# Reshaping a minibinder against phosphoribosylpyrophosphate synthetase

Our starting design was a helical minibinder of 94 residues, resting three of its helices and a loop against phosphoribosylpyrophosphate synthetase from Bacteroidota. Every structure and every effect we will discuss was computed, not measured.

The target: MTNYDTLTEAIDTKQAEGYTFDFNLSNSTLSCKTLNKTFESSEFNVDAFYRFEGDSNPDDSSILYAIQTESGVKGLLVDAYGAYSDNLNAAMIQKLKMR

The starting binder: SYMVLELIKEAMAKLKEILPDIADKVDDLYEELLSIYRKYKGTFSDVILLIIANQKIYDFIKKYAPEEKKEETREFLKEGRELIKALKKAYNAQ

This is the structural model for those sequences.
């Protein structure tokens, strides 16, 4: 499932599907500033992800993750250019398939 | 602060230097990036806003940049990616 032409198209569509919260990665946890909550890698699932290619290797691409927590919070995590990978533990890297 | 807006403004000025023959299209891109900033600034962090902006800049370059400017635009895009990585690293150090 990779049929969005642009990152903003994907964001708008997934928000309409209920993924309305903005997730970030901080200290090897998934965080949601709006809810003032954090989630360990065991506390959420990746429902889908979408890759938007750059010109060369995976470090040039961006990825949109559609995520649902065990408590039912649905939101989006945007990652690009290896921006989060330096600070993640192995469990989180495995959950997000980040390299 | 207004860091995202300042970085967008600086990126557009440099892109016009690289692509002077389509400066009017770069101005249209700038307005689009401002619109995106206004739409998402209450929802997403500065780092995410910059990622979104950089993706739009990439799409613009892919669509409009002439082949003879390929090396300059490639380096411009690389600088943007490296800046975003550095800002993410600074953010996580807090």
């Amino acid at each position: 499932m990779t049929n969005y032409d642009t990152l903003t198209e994907a964001i708008d569509t997934k928000q309409a599907e209920g993924y309305t919260f903005d997730f970030n990665l901080s200290n090897s946890t998934l965080s949601c500033k709006t809810l003032n909550k954090t989630f360990e890698s065991s506390e959420f699932n990746v429902d889908a992800f979408y890759r938007f290619e750059g010109d060369s290797n995976p470090d040039d691409s961006s990825i949109l993750y559609a995520i649902q927590t065990e408590s039912g919070v649905k939101g989006l995590l945007v990652d690009a250019y290896g921006a989060y990978s330096d600070n993640l533990n192995a469990a989180m890297i495995q959950k997000l398939k980040m390299r | 602060s207004y860091m995202v807006l300042e970085l967008i403004k600086e990126a557009m000025a440099k892109l016009k230097e690289i692509l002077p023959d389509i400066a009017d299209k770069v101005d249209d891109l700038y307005e689009e990036l401002l619109s995106i900033y206004r739409k998402y600034k209450g929802t997403f962090s500065d780092v995410i806003l910059l990622i979104i902006a950089n993706q739009k800049i990439y799409d613009f370059i892919k669509k409009y940049a002439p082949e003879e400017k390929k090396e300059e635009t490639r380096e411009f895009l690389k600088e943007g990616r490296e800046l975003i990585k550095a800002l993410k690293k600074a953010y996580n150090a807090q």

At one end, binder Lys39 and Tyr40 on helix 2 engaged target Asp12, while Tyr40 and the loop residue Phe44 leaned on target Ile11. In the middle, helix 3 laid Ile48 and Ile51 over target Val78, on a strand. At the other end, helix 4 met target Asp60, Tyr81, Ala83 and Tyr84.

We will compare each candidate with the baseline, the best design up to that point. All changes are in the binder.

## Candidate 1: Tyr40Lys/Tyr91Gln

Predicted binding was essentially unchanged by Tyr40Lys/Tyr91Gln. Lysine gave up the tyrosine's contacts with target Thr8, Ile11 and Asp12 but hydrogen-bonded to target Gln15, perhaps in compensation. Position 91, which had only grazed the target, lost touch. The start remained the baseline.

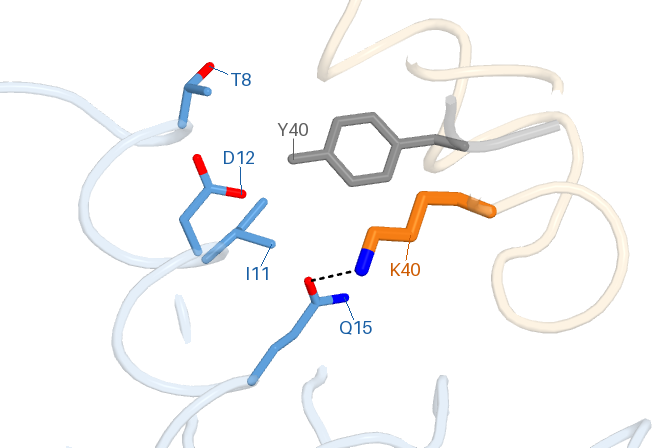
Tyr40Lys near target Thr8, Ile11, Asp12 and Gln15, with the old side chain gray, the new one orange and target residues blue. Here and below, any dashes link polar atoms that lie close in one sampled model; the text follows the consensus of the predictions, so the two can differ.

## Candidate 2: Thr43Ser

Thr43Ser was predicted to be tolerated, without gain. Both side chains on helix 2 merely brushed target Gln15 and Asp22, so threonine's extra methyl group probably contributed little.

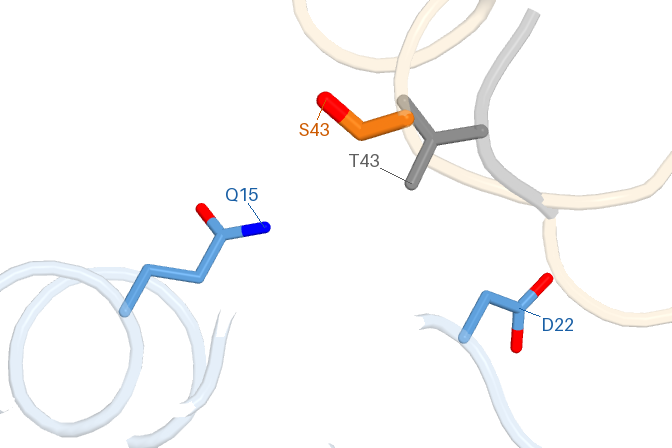
Thr43Ser beside target Gln15 and Asp22.

## Candidate 3: Tyr40Arg/Asn54His

Tyr40Arg/Asn54His left predicted binding about the same. Arginine traded the ring's packing for a salt bridge with target Asp12, while binder Lys39 lost its own. On helix 3, histidine rested against target Tyr81, where asparagine had made a hydrogen bond. These exchanges may have balanced out.

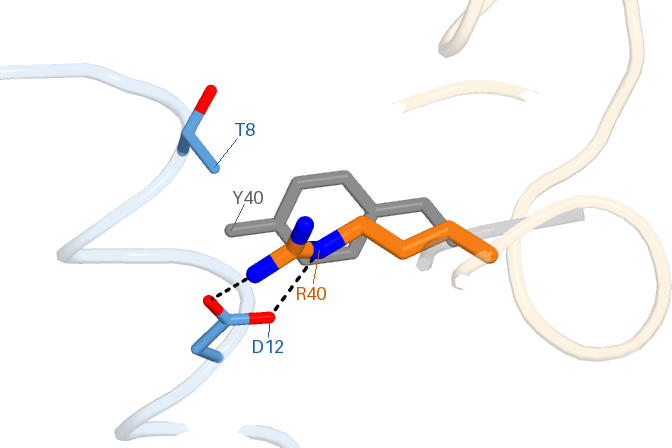
Tyr40Arg near target Thr8 and Asp12, with the old binder overlaid on the new pose.

## Candidate 4: Ser45Asp

Ser45Asp was predicted to boost binding and became the baseline. The loop serine had scarcely reached target Asp22, and aspartate put a second negative charge beside it, which would normally repel. That contact does not explain the gain. The benefit may have been indirect, since binder Tyr40 and Tyr58 acquired hydrogen bonds to the backbone of target Thr8 and Gly54, respectively.

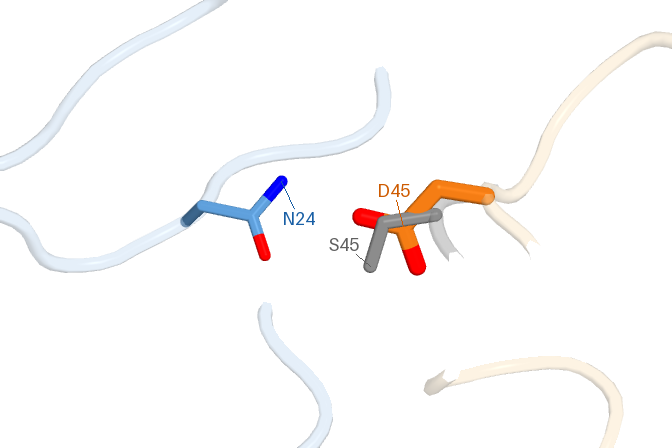
Ser45Asp beside target Asn24.

## Candidate 5: Phe44Leu/Ile51Val

Phe44Leu/Ile51Val gave a poorer predicted binder. Leucine still reached target Ile11 but lost the ring's contact with target Asp22, and binder Tyr40 slipped off that same isoleucine. Valine kept target Ala80 and added Tyr81. Thinner packing around the loop is a plausible cause, although we cannot separate the two changes.

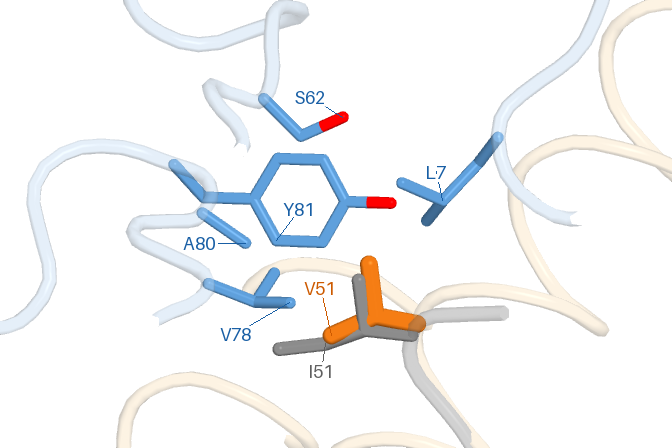
Ile51Val among target Leu7, Ser62, Val78, Ala80 and Tyr81.

## Candidate 6: Arg81Trp

With Arg81Trp, predicted binding held steady. The arginine on helix 4 had formed a salt bridge with target Asp60 and lain against target Tyr81. Tryptophan instead covered target Asp60, Ser61 and Ala80. Its broad ring may have made up for losing the charge pair and several binder contacts with target Tyr81.

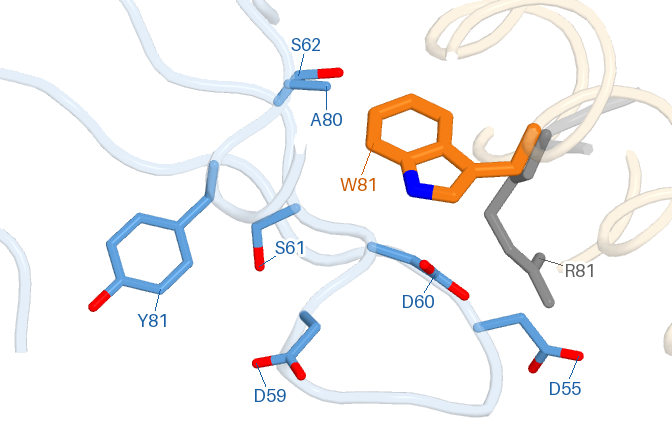
Arg81Trp near target Asp60, Ser61, Ala80 and Tyr81.

## Candidate 7: Asp45Thr

Asp45Thr was predicted to bind worse. Threonine removed the like-charge pairing and settled against target Asp22, but binder Phe44 lost that residue, and Tyr40 lost both target Ile11 and its bond to the Thr8 backbone. Aspartate had now outperformed serine and threonine, possibly by holding the loop in an arrangement that suited its neighbors.

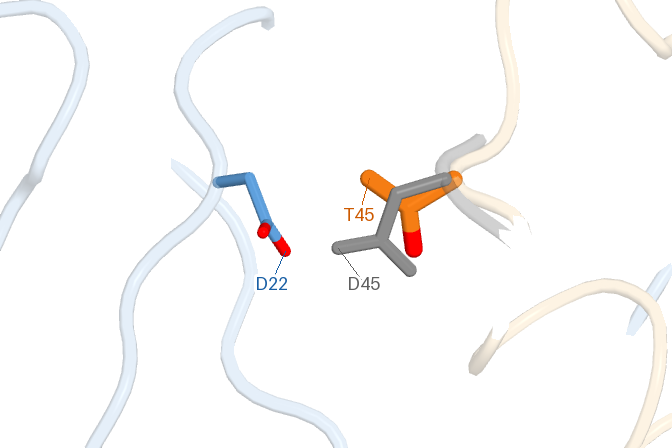
Asp45Thr beside target Asp22, with the old binder overlaid on the new pose.

## Candidate 8: Asn54Asp/Leu83Ile

Predicted binding was reduced by Asn54Asp/Leu83Ile. Aspartate preserved the hydrogen bond to target Tyr81, and binder position 83 made no lasting target contact in either form. Binder Tyr58 lost its bond to the backbone of target Gly54. Added negative charge near an acidic surface, or altered packing within the binder, could be responsible.

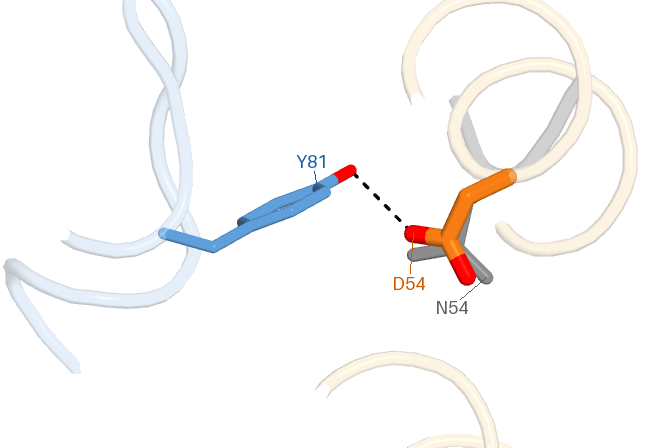
Asn54Asp beside target Tyr81.

## Candidate 9: Ile48Leu

Ile48Leu was predicted to be damaging. Both isomers touched target Val78, but with leucine, binder Tyr40 let go of target Thr8, and Tyr58 no longer lay against target Asp55. Moving the side chain's branch point outward may have changed how helix 3 was seated.

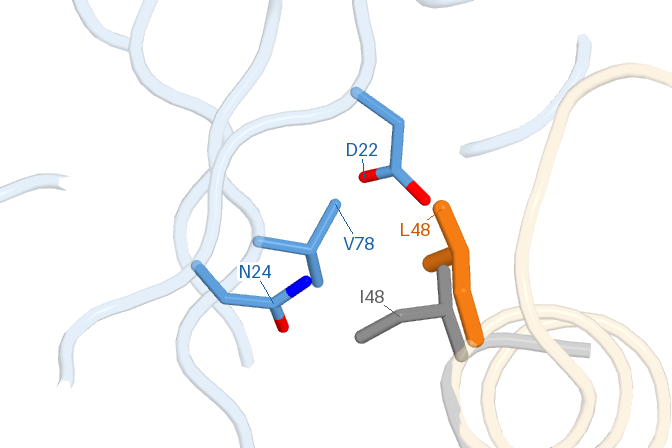
Ile48Leu near target Asp22, Asn24 and Val78.

## Candidate 10: Arg81Lys

Arg81Lys made no appreciable difference to predicted binding. Lysine retained both the salt bridge to target Asp60 and the contact with target Tyr81, as we might expect from another long, positive side chain.

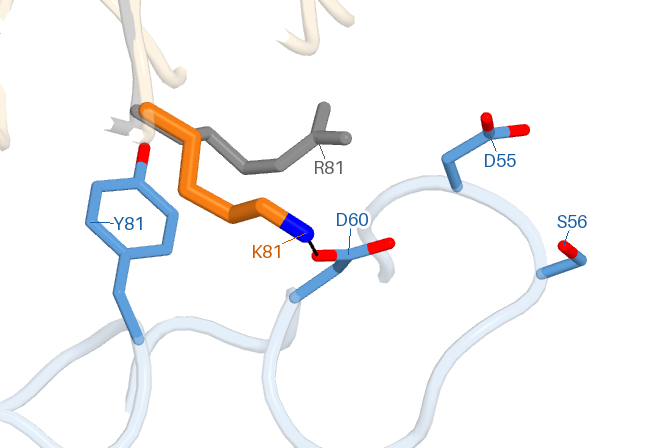
Arg81Lys near target Asp55, Ser56, Asp60 and Tyr81.

## Candidate 11: Lys56Thr

Lys56Thr was predicted to bind far better, and it joined Ser45Asp in the baseline. The lysine on helix 3 had only skimmed target Thr8, and threonine made no persistent contact, while binder Gln55 gained packing against target Phe52. Perhaps removing a long, charged side chain let the helix settle, but the contacts hardly explain so large an effect.

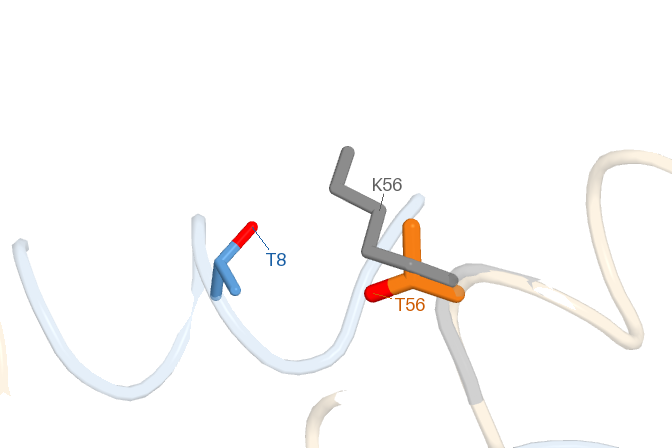
Lys56Thr near target Thr8.

## Candidate 12: Lys88Met

Lys88Met was predicted to be tolerated and was not carried forward. In this baseline, the lysine on helix 4 formed a salt bridge with target Asp79 and lay along target Ala83 and Tyr84. Methionine kept only the packing, suggesting that the charge was dispensable.

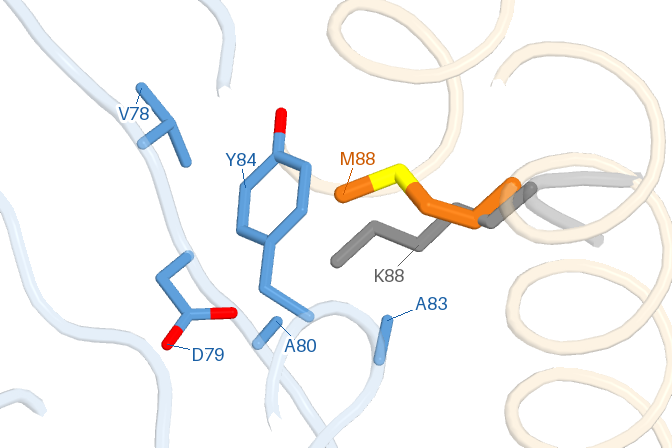
Lys88Met near target Asp79, Ala83 and Tyr84.

## Candidate 13: Phe44Ile/Ile51Asn

Phe44Ile/Ile51Asn was predicted to diminish binding sharply. Position 44 lost target Ile11, position 51 lost target Val78, and the whole binder shifted, carrying Tyr40 from target Thr8 and Ile11 to Asp22. Removing the ring and putting an amide on a nonpolar patch could each have loosened the hydrophobic center.

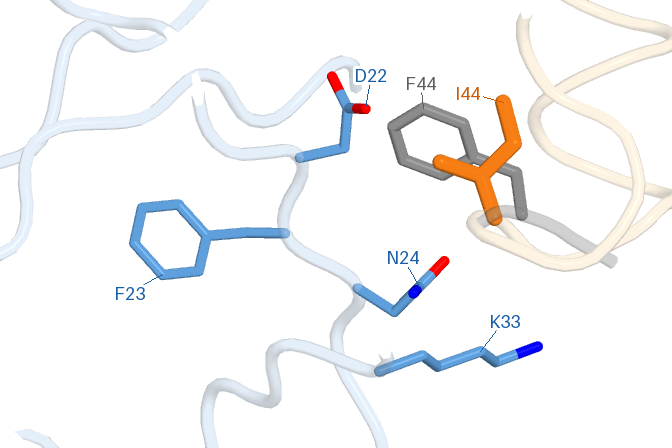
Phe44Ile near target Asp22, Phe23, Asn24 and Lys33, with the old binder overlaid on the new pose.

## Candidate 14: Ile36Thr/Lys88Leu

After Ile36Thr/Lys88Leu, predicted binding stayed level. On helix 2, threonine made only glancing contact with target Thr8, where isoleucine had packed. Leucine, like methionine, gave up the salt bridge to target Asp79 while staying against Ala83 and Tyr84. Neither lost interaction appeared essential.

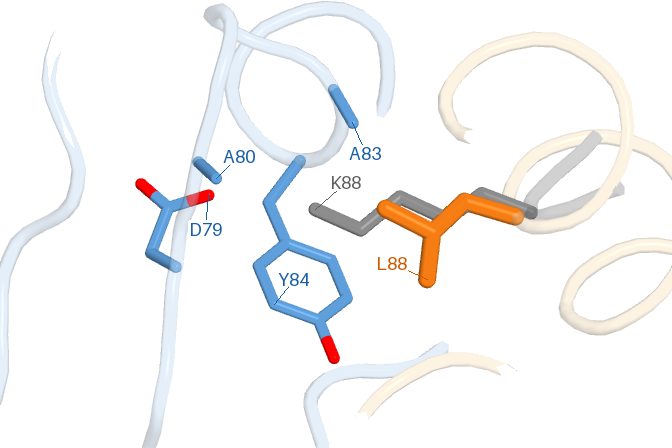
Lys88Leu near target Asp79, Ala80, Ala83 and Tyr84.

## Candidate 15: Ile48Thr/Lys88Gln

Ile48Thr/Lys88Gln produced a better predicted binder, and both changes entered the baseline. Threonine, branched like isoleucine but smaller, still sat on target Val78. Glutamine kept target Ala83 and Tyr84 without the salt bridge to Asp79. These contacts offer no clear reason for the gain, and neither change was tried alone.

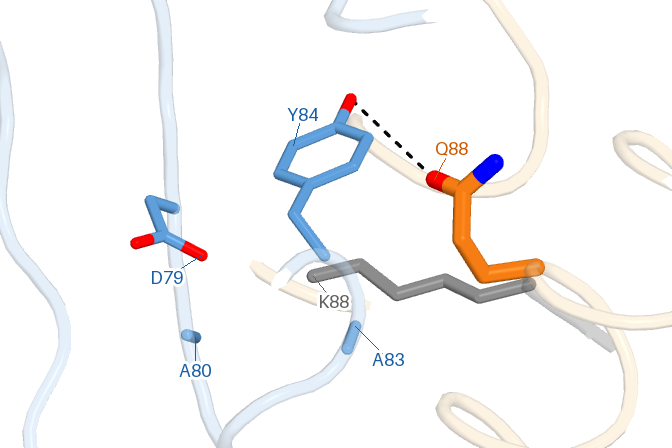
Lys88Gln near target Asp79, Ala80, Ala83 and Tyr84.

## Candidate 16: Gln55Phe

Gln55Phe reduced predicted binding. From helix 3, glutamine had hydrogen-bonded to target Ser62 and the backbone of target Glu53. Phenylalanine kept the packing against target Leu7 and Phe52 and spread onto Ser61, Ser62 and Tyr81, but could form neither bond. Broader contact apparently did not repay that loss.

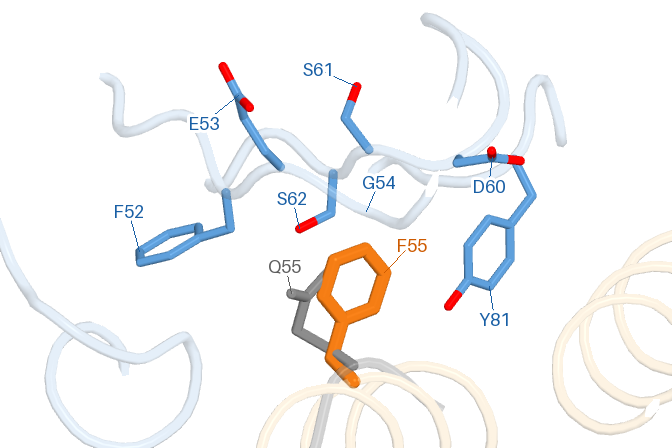
Gln55Phe among target Phe52, Glu53, Ser61, Ser62 and Tyr81.

## Candidate 17: Phe44Asn

Phe44Asn was predicted to bind far worse. The ring had spanned target Ile11, Asp22 and Leu76, whereas asparagine reached only Asp22. This single change suggests that covering those two nonpolar residues was an important part of the loop's job.

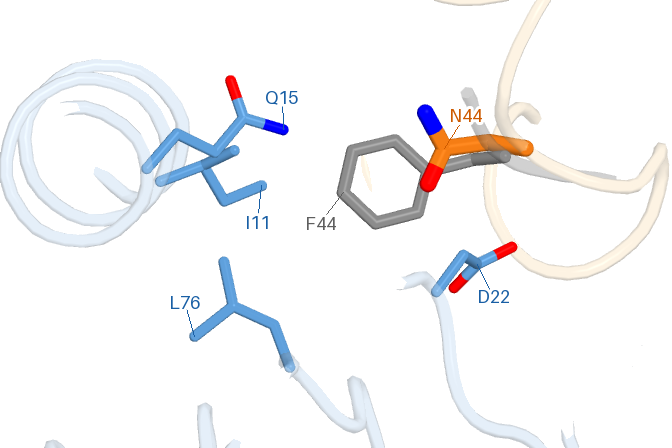
Phe44Asn among target Ile11, Gln15, Asp22 and Leu76.

## The resulting design

The best design overall was candidate 15, carrying Ser45Asp/Ile48Thr/Lys56Thr/Lys88Gln. It was predicted to bind far better than the start, and its interface was modelled with confidence.

Its sequence: SYMVLELIKEAMAKLKEILPDIADKVDDLYEELLSIYRKYKGTFDDVTLLIIANQTIYDFIKKYAPEEKKEETREFLKEGRELIKALQKAYNAQ

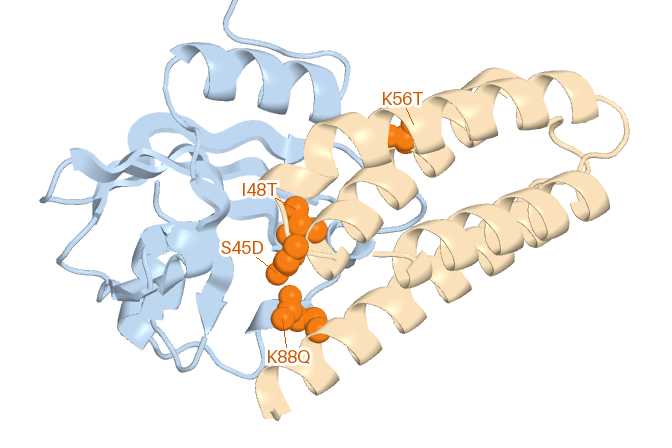
The final complex, with the target pale blue, the binder pale orange and side chains that differ from the start as orange spheres.

## What this target wants

The predictions favor a nonpolar center, with binder Phe44 over target Ile11 and Leu76, Ile51 over target Val78 and Ala80, and Ile52 against target Leu7 and Ile11. Around it, they favor polar partners: binder Gln55 for target Ser62 and Glu53, Asn54 for target Tyr81, and Asp45, which in the final design bonded to target Asn24 and, through its backbone, to target Asp22. They also prefer threonine to lysine at binder position 56, and favor Thr48 together with Gln88.

Binder positions 40, 81 and 88 appear more forgiving, accepting several long or large side chains, and the salt bridges at 81 and 88 look optional. What the predictions discourage is removing the ring at 44, putting threonine at 45 or leucine at 48, and trading the hydrogen bonds at 55 for bulk.